Q: The target is the disulfide bond formation protein DsbA from Sphingosinicellaceae: MTTPAQLRIDFVSDVVCPWCVIGLKSLEQALVNLAGEVTADWHFHPFELNPGMAPEGENSAEHIARKYGRPPEAGAAAREQIKAMGEQLGFRFKGGPDAMIWNTHDCHRLLHWAQMAGKAHALKTALFEAHFSRAEPLNDPEVLVAAAAGAGLDAGAAREVLASGRYADEVNAAQNWWRQEQDVHAVPAIIFNGKYAIMGGQPPATFEKVIRRIVAGEV

The starting minibinder is: MSESKVKELQEFLAGSLSSDEGYDFGPFKRVKDDLYEVEATNNRGELVRFQAIVKLDLVRSFKRVN

In silico complex, binder last:
């Protein structure tokens, strides 16, 4: 047969976004199902769900109740749905009453650096696992360093990125561009070949169908 | 987009997205052809309107219009 089609993927997401986990894992499964038909070129972009989040973070249930003006129990069905979808995709959401939401700016700074090293996909996955699967504090630099090391990045370099303030301006500029110039108002936002977007944590079959149409020029 | 596809999109947006503004999306209303309008209330109680061009499950444009 022929050479696989090249597919650029721009993945706009936040580390504390559970639907971004579903979107990523679903898209990964779709690409496995399309093995031999496409070669993916991943690019990860920042979107902070909580840019004003204090360094100490906030209890997740309390945060969601305050943010959406709803009692904490109003989100229980969605959380169970996400947990079940994660299980089907091989991703464990620990959950529980002690779950936290953290400021993610430093995570995005580290992801910016990781993208330059070709490791952003691995680091995004490691950060999702640290936050959602292990409930580790994202405000602890050593949690972030361990995620970077697990993604194949140099731990010392990761620590230096975090300590230095490096890439803060790049993260802020990228977020502003996606929000203001590319009209991204919610995440995950997944852009194929710079022009075809899917929004939200879609199932694998949806991504398969859409990617086949894009590759075939039937868009 | 058919009316059943509009309803699926509305339900999907309400249930599978996260935002910094805490959008509570209302119903999608077809303006014409592939052009849709949706209203959302943000976490400050402000009404925000979006227009979207949606073809073949792909969002070609999703713009705030107020």
């Amino acid at each position: 047969m022929t050479t696989p089609a090249q597919l650029r993927i721009d993945f706009v997401s936040d580390v504390v976004c559970p639907w971004c986990v579903i979107g990523l894992k679903s898209l990964e499964q779709a690409l496995v199902n399309l093995a031999g038909e496409v070669t993916a070129d991943w690019h990860f972009h920042p979107f902070e769900l909580n840019p004003g989040m204090a360094p100490e973070g906030e209890n997740s249930a309390e945060h969601i109740a305050r943010k959406y003006g709803r009692p904490p129990e109003a989100g229980a069905a969605a959380r169970e749905q996400i947990k079940a979808m994660g299980e089907q995709l091989g991703f464990r959401f620990k959950g529980g009453p002690d779950a936290m939401i953290w400021n993610t700016h430093d995570c995005h700074r580290l992801l910016h650096w990781a993208q330059m090293a070709g490791k952003a996909h691995a680091l995004k996955t490691a950060l999702f696992e640290a936050h959602f699967s292990r409930a580790e504090p994202l405000n602890d630099p050593e949690v972030l360093v361990a995620a970077a090391a697990g993604a194949g990045l140099d731990a010392g370099a990761a620590r230096e990125v975090l300590a230095s303030g490096r890439y803060a301006d790049e993260v802020n500029a990228a977020q502003n561009w996606w929000r203001q110039e590319q009209d991204v108002h919610a995440v995950p936002a997944i852009i194929f070949n710079g022009k075809y977007a899917i929004m939200g944590g879609q199932p694998p079959a949806t991504f398969e169908k859409v990617i086949r149409r894009i590759v075939a020029g039937e868009v | 987009m058919s009316e059943s596809k509009v309803k699926e999109l509305q339900e999907f947006l309400a249930g599978s997205l996260s935002s910094d503004e805490g959008y509570d999306f209302g119903p999608f209303k077809r303006v014409k052809d592939d052009l849709y309008e949706v209203e959302a209330t943000n976490n400050r109680g402000e009404l925000v309107r979006f227009q979207a061009i949606v073809k073949l499950d792909l969002v070609r444009s999703f713009k705030r219009v107020n």

A: Every structure and binding outcome here comes from prediction, not measurement.

Q: How does a variant with Y23F and R60L bind compared with the starting design?

A: It is predicted to bind more weakly. Binder Arg60 rests against target Tyr196, whereas Leu60 only grazes target Ala197 and Ile198, and binder position 23 stays peripheral. Binder Phe12 also loses target Met199, and binder Asp57 its salt bridge to target Arg213. The start remains the current lead.

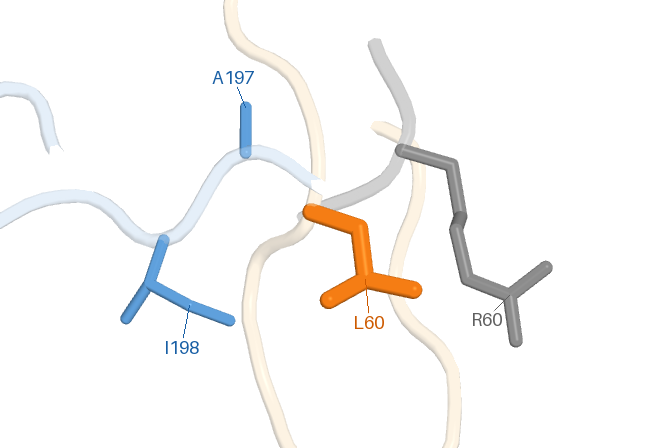
R60L, with the old binder laid onto the new pose, shows the old side chain in gray, the new in orange, and target Ala197 and Ile198 in blue. Dashes in these pictures mark polar contacts in a single prediction; the description keeps to bonds found in a majority of the models.

Q: True or false: a variant with L58I and V59N binds about as well as the current lead.

A: False; predicted binding is far worse, with no reliable placement. Binder Leu58 nestles among target Tyr196, Ile198, Val210 and Val219, while binder Val59 touches target Met199 and pairs backbones with target Ala197. Altered branching and added polarity may spoil this hydrophobic fit, though neither replacement is isolated.

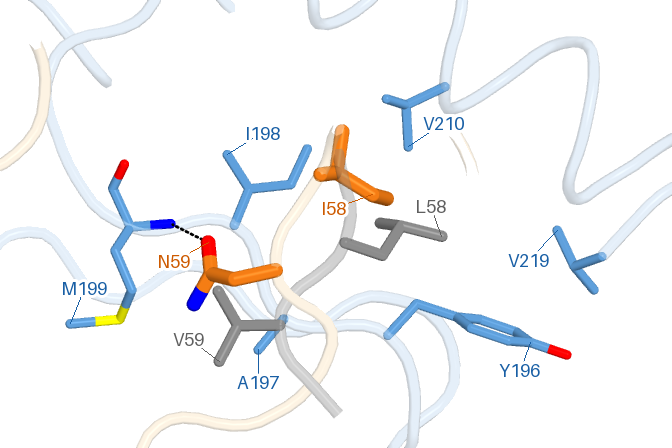
L58I and V59N appear with target Tyr196, Ala197, Ile198 and Met199.

Q: Suppose R60L stands alone. Would the binder be poorer?

A: No, it is expected to be about as good. Leu60 gives up target Tyr196 and just brushes target Ala197, while contacts elsewhere come and go. The arginine seems dispensable here, but the current lead stays.

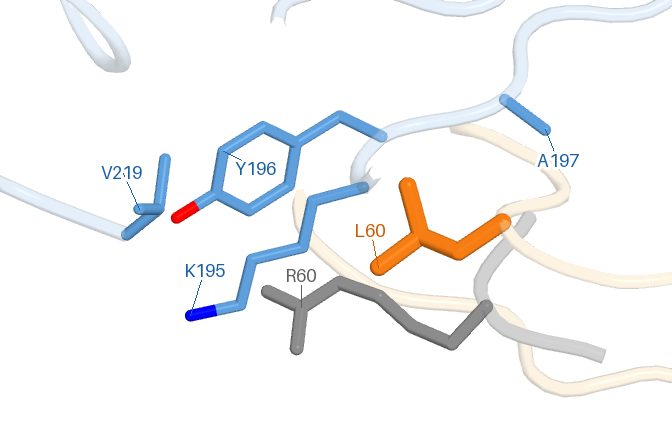
R60L is shown with target Lys195, Tyr196, Ala197 and Val219.

Q: How does F62D compare with the current lead?

A: Modelled binding is far weaker, and the binder's position becomes uncertain. Binder Phe62 lies against target His185 and Met199, a surface that a small, charged aspartate probably covers poorly.

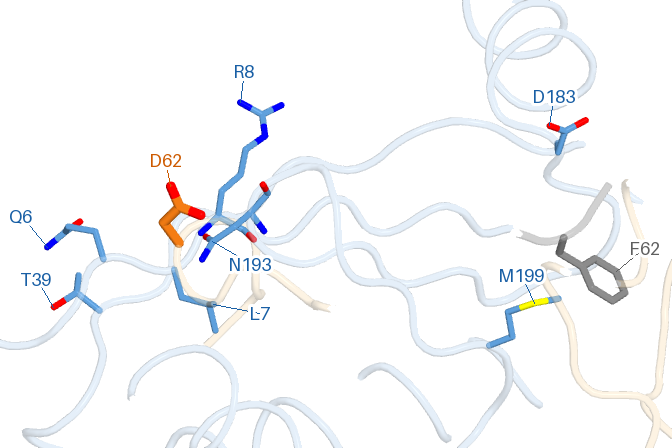
F62D, laid onto the earlier pose, appears with target residues including Asp183 and Met199.

Q: Y23F alone leaves binding about the same. True or false?

A: True, as predicted. With or without its hydroxyl, the ring only skims target His185, so little seems at stake. The replacement is not carried forward.

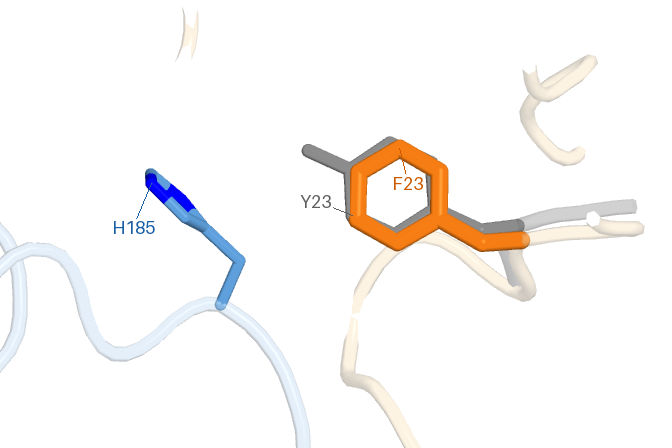
Y23F is shown with target His185.

Q: Would N43D with F62K make a poorer binder?

A: Yes, a far poorer one in the prediction, with no dependable pose. Binder Asn43 hardly reaches target Lys67, so losing the binder's Phe62 ring is the likelier cause, as F62D suggests, but this pair cannot settle that.

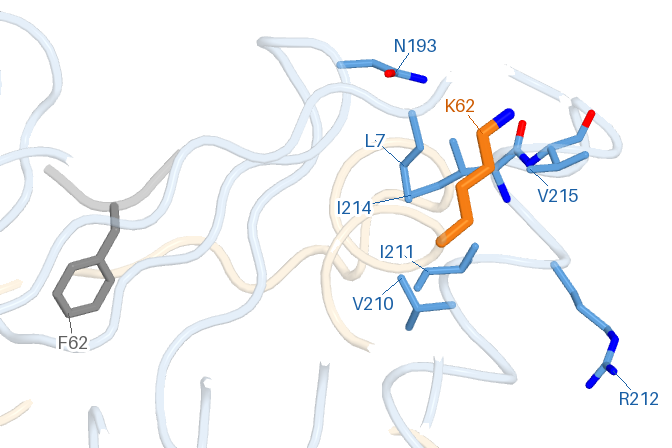
F62K, laid onto the earlier pose, appears with target residues including Val210, Ile211 and Ile214.

Q: How does the variant with F12D and S16V fare against the current lead?

A: It is predicted to bind more weakly. Binder Phe12 covers target Met199, Gly200 and Gln202, whereas Asp12 makes no lasting contact. Binder Val16 keeps serine's contact with target Trp19 and backbone hydrogen bond to target Gly201, and adds packing against target Gly200 and Gly201. The lost ring may matter, but either replacement could contribute.

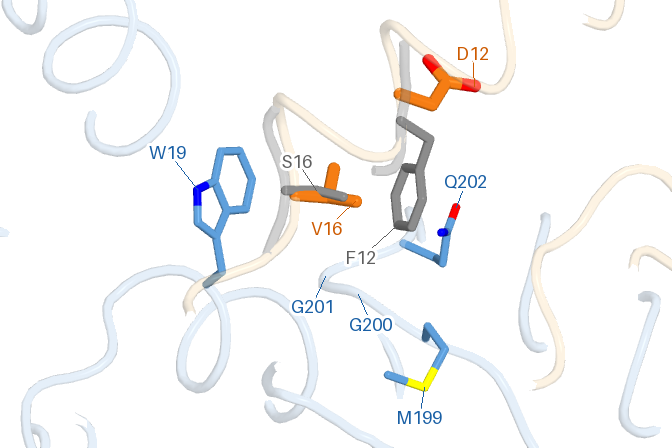
F12D and S16V appear with target Trp19 and Met199 through Gln202.

Q: True or false: F50H and the current lead bind about equally.

A: False; computed binding is far worse, and no clear pose emerges. Binder Phe50 leans on target His185. Histidine is more polar and may disturb that contact or the binder's own strand packing.

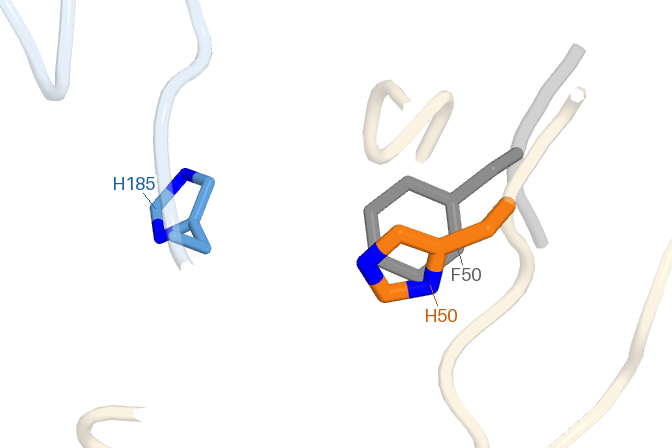
F50H is shown with target His185.

Q: Suppose R64P is present. Would binding suffer?

A: Yes, it is expected to weaken, and the placement is uncertain. Binder Arg64 scarcely meets target His185, so that contact explains little. Proline lacks a backbone amide hydrogen and may distort the binder's last strand.

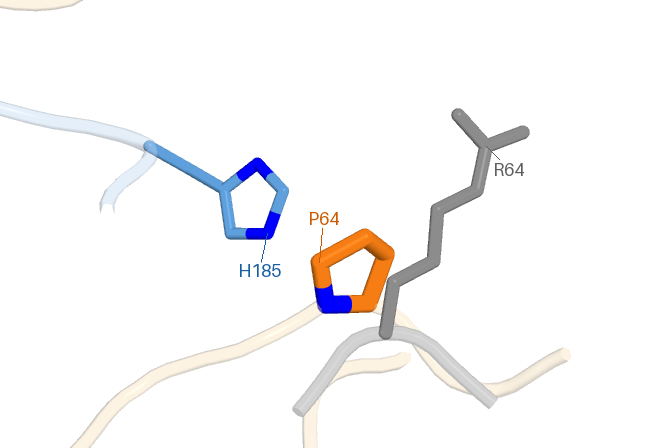
R64P is shown with target His185.

Q: How does a variant with S18L and D20S compare?

A: It is predicted to bind more tightly and becomes the current lead. Binder Leu18 keeps serine's backbone hydrogen bond to target Val187 and contact with target Leu49, and also reaches target Cys17, Pro18 and Trp19, apparently filling a hydrophobic patch. In the same binder loop, Ser20 hydrogen-bonds to target Arg179 in place of aspartate's salt bridge.

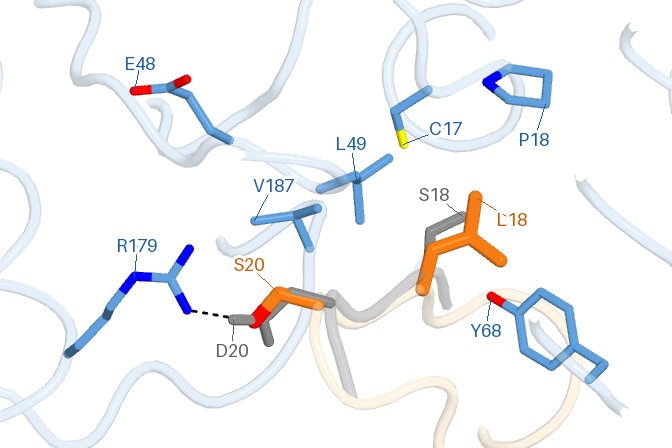
S18L and D20S appear with target residues including Cys17, Leu49, Arg179 and Val187.

Q: Restoring aspartate with S20D leaves binding about equal. True or false?

A: False; predicted binding is far worse, without a trustworthy pose. Binder Ser20 touches target Leu49 and bonds to target Arg179. Aspartate fits in the starting design, so its size or charge may be awkward specifically alongside binder Leu18.

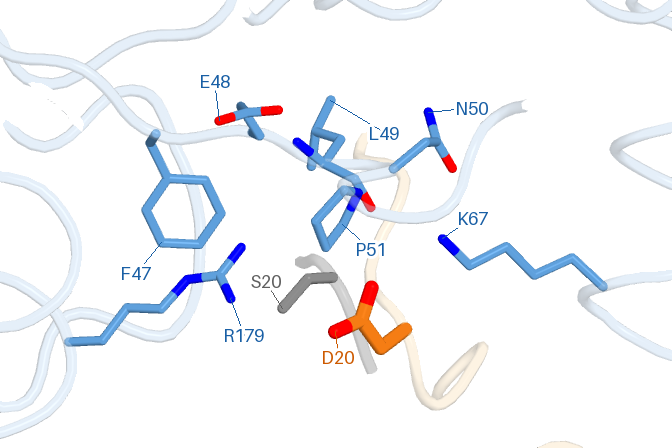
S20D appears with target residues including Phe47, Leu49 and Arg179.

Q: Would L18S make the current lead a poorer binder?

A: Yes, far poorer as modelled. Binder Ser18 keeps target Leu49 and the backbone bond to target Val187 but loses target Cys17, Pro18 and Trp19. That points to leucine's nonpolar bulk, and both Leu18 and Ser20 stay in the binder.

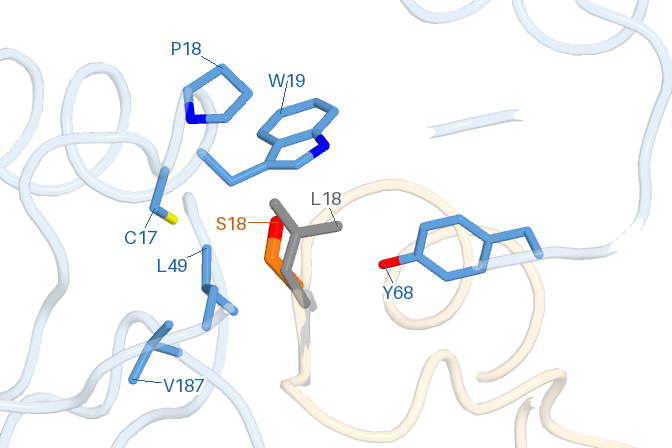
L18S appears with target residues including Cys17, Pro18, Trp19 and Leu49.

Q: How does the variant with F50S and F62Y bind?

A: Far more weakly than the current lead, by prediction, with no settled placement. Both binder phenylalanines press against target His185. Removing one ring and adding a hydroxyl to the other may disrupt that cluster, though their shares are unknown.

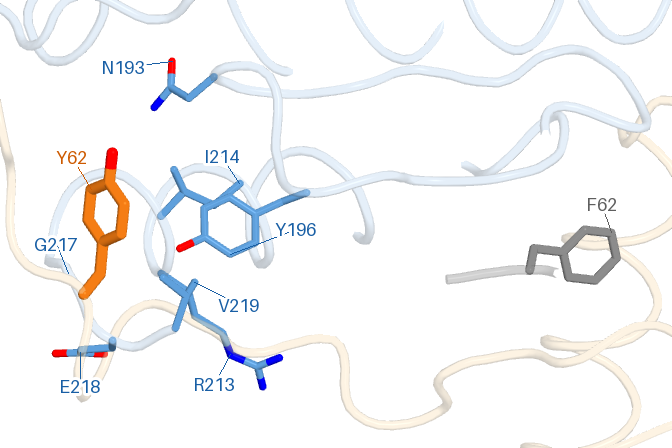
F62Y, laid onto the earlier pose, appears with target residues including Tyr196, Arg213 and Ile214.

Q: True or false: adding Y23F to the current lead makes little difference.

A: False; this time predicted binding improves, and Phe23 is carried forward. Tyrosine grazes target Tyr68 and His185, and phenylalanine only the former, while binder Gly15 gains a backbone hydrogen bond to target Trp19. These contacts do not clearly explain why the replacement helps in this background.

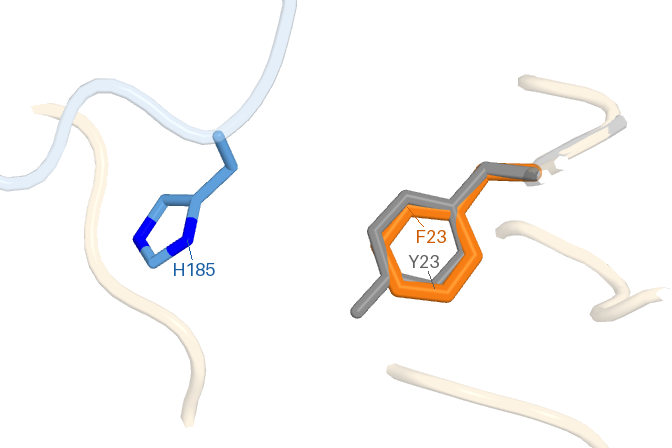
Y23F is shown with target His185.

Q: Suppose F23W and D24L come next. Would the binder be poorer?

A: No, it is expected to be better, and it becomes the current lead. Binder Asp24 hardly reaches target Arg70, whereas Leu24 settles against target Tyr68 and Arg70. Binder Trp23 remains peripheral, and binder Asn43 gains a hydrogen bond to the backbone of target Arg66. The added packing plausibly helps, but neither replacement can take sole credit.

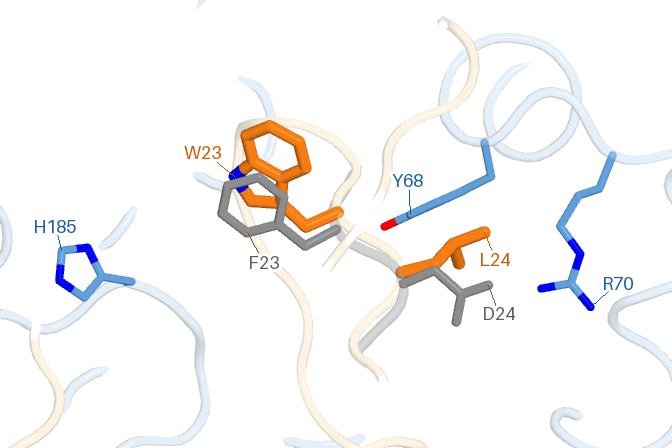
F23W and D24L appear with target Tyr68, Arg70 and His185.

Q: How does L18S with S20D compare with this lead?

A: Computed binding is far weaker, and the pose is unresolved. Binder Leu18 packs against target Cys17, Trp19 and Leu49, and binder Ser20 bonds to target Arg179. The later replacements apparently cannot compensate for reverting this pair.

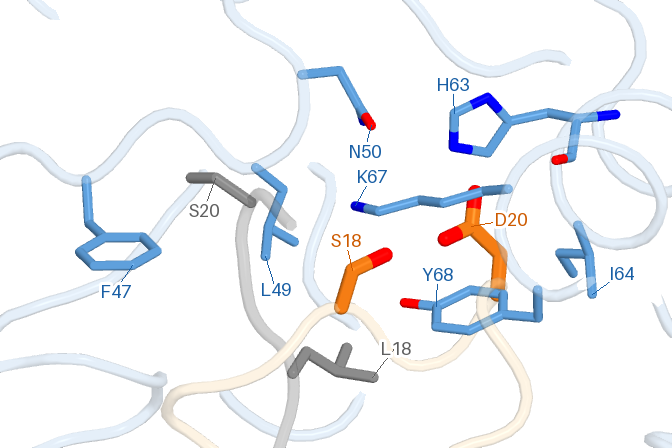
L18S and S20D, laid onto the earlier pose, appear with target residues including Phe47, Leu49 and Tyr68.

Q: S16V alone binds about as well as the current lead. True or false?

A: False; it is predicted to bind far worse, with no convincing pose. Binder Ser16 sits against target Trp19 and Gly200 and hydrogen-bonds to the backbone of target Gly201. Valine lacks the hydroxyl and may crowd the site. It does fit in the earlier variant with F12D, so the cost probably depends on context.

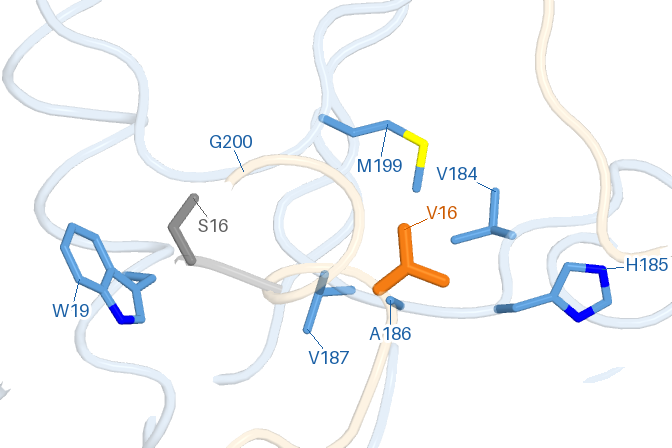
S16V, laid onto the earlier pose, appears with target residues including Trp19, Met199 and Gly200.

Q: Which design ranks best overall?

A: The one carrying S18L, D20S, Y23W and D24L, predicted to bind far better than the start: MSESKVKELQEFLAGSLLSSEGWLFGPFKRVKDDLYEVEATNNRGELVRFQAIVKLDLVRSFKRVN

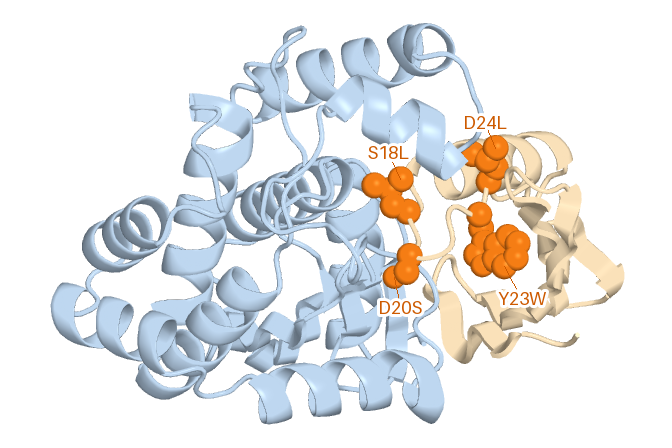
The final complex shows the target in pale blue and the binder in pale orange, with side chains that differ from the start as orange spheres.

Q: What does this target want from a binder?

A: The predictions favor hydrophobic Leu18 against target Cys17, Trp19 and Leu49, flanked in the binder by small hydroxyl side chains: Ser16 for target Gly201 and Ser20 for target Arg179. They also favor binder Trp23 and Leu24 together, with the leucine against target Tyr68 and Arg70.

On the binder's strands, they favor nonpolar Leu58 and Val59 along target Tyr196 through Met199, and phenylalanines at binder positions 50 and 62 around target His185. Binder Phe12, beside target Gln202, seems worth keeping, while binder position 60 is more tolerant.

They disfavor polar or charged replacements for those binder phenylalanines, proline at 64, valine at 16, serine at 18, and aspartate at 20 alongside Leu18.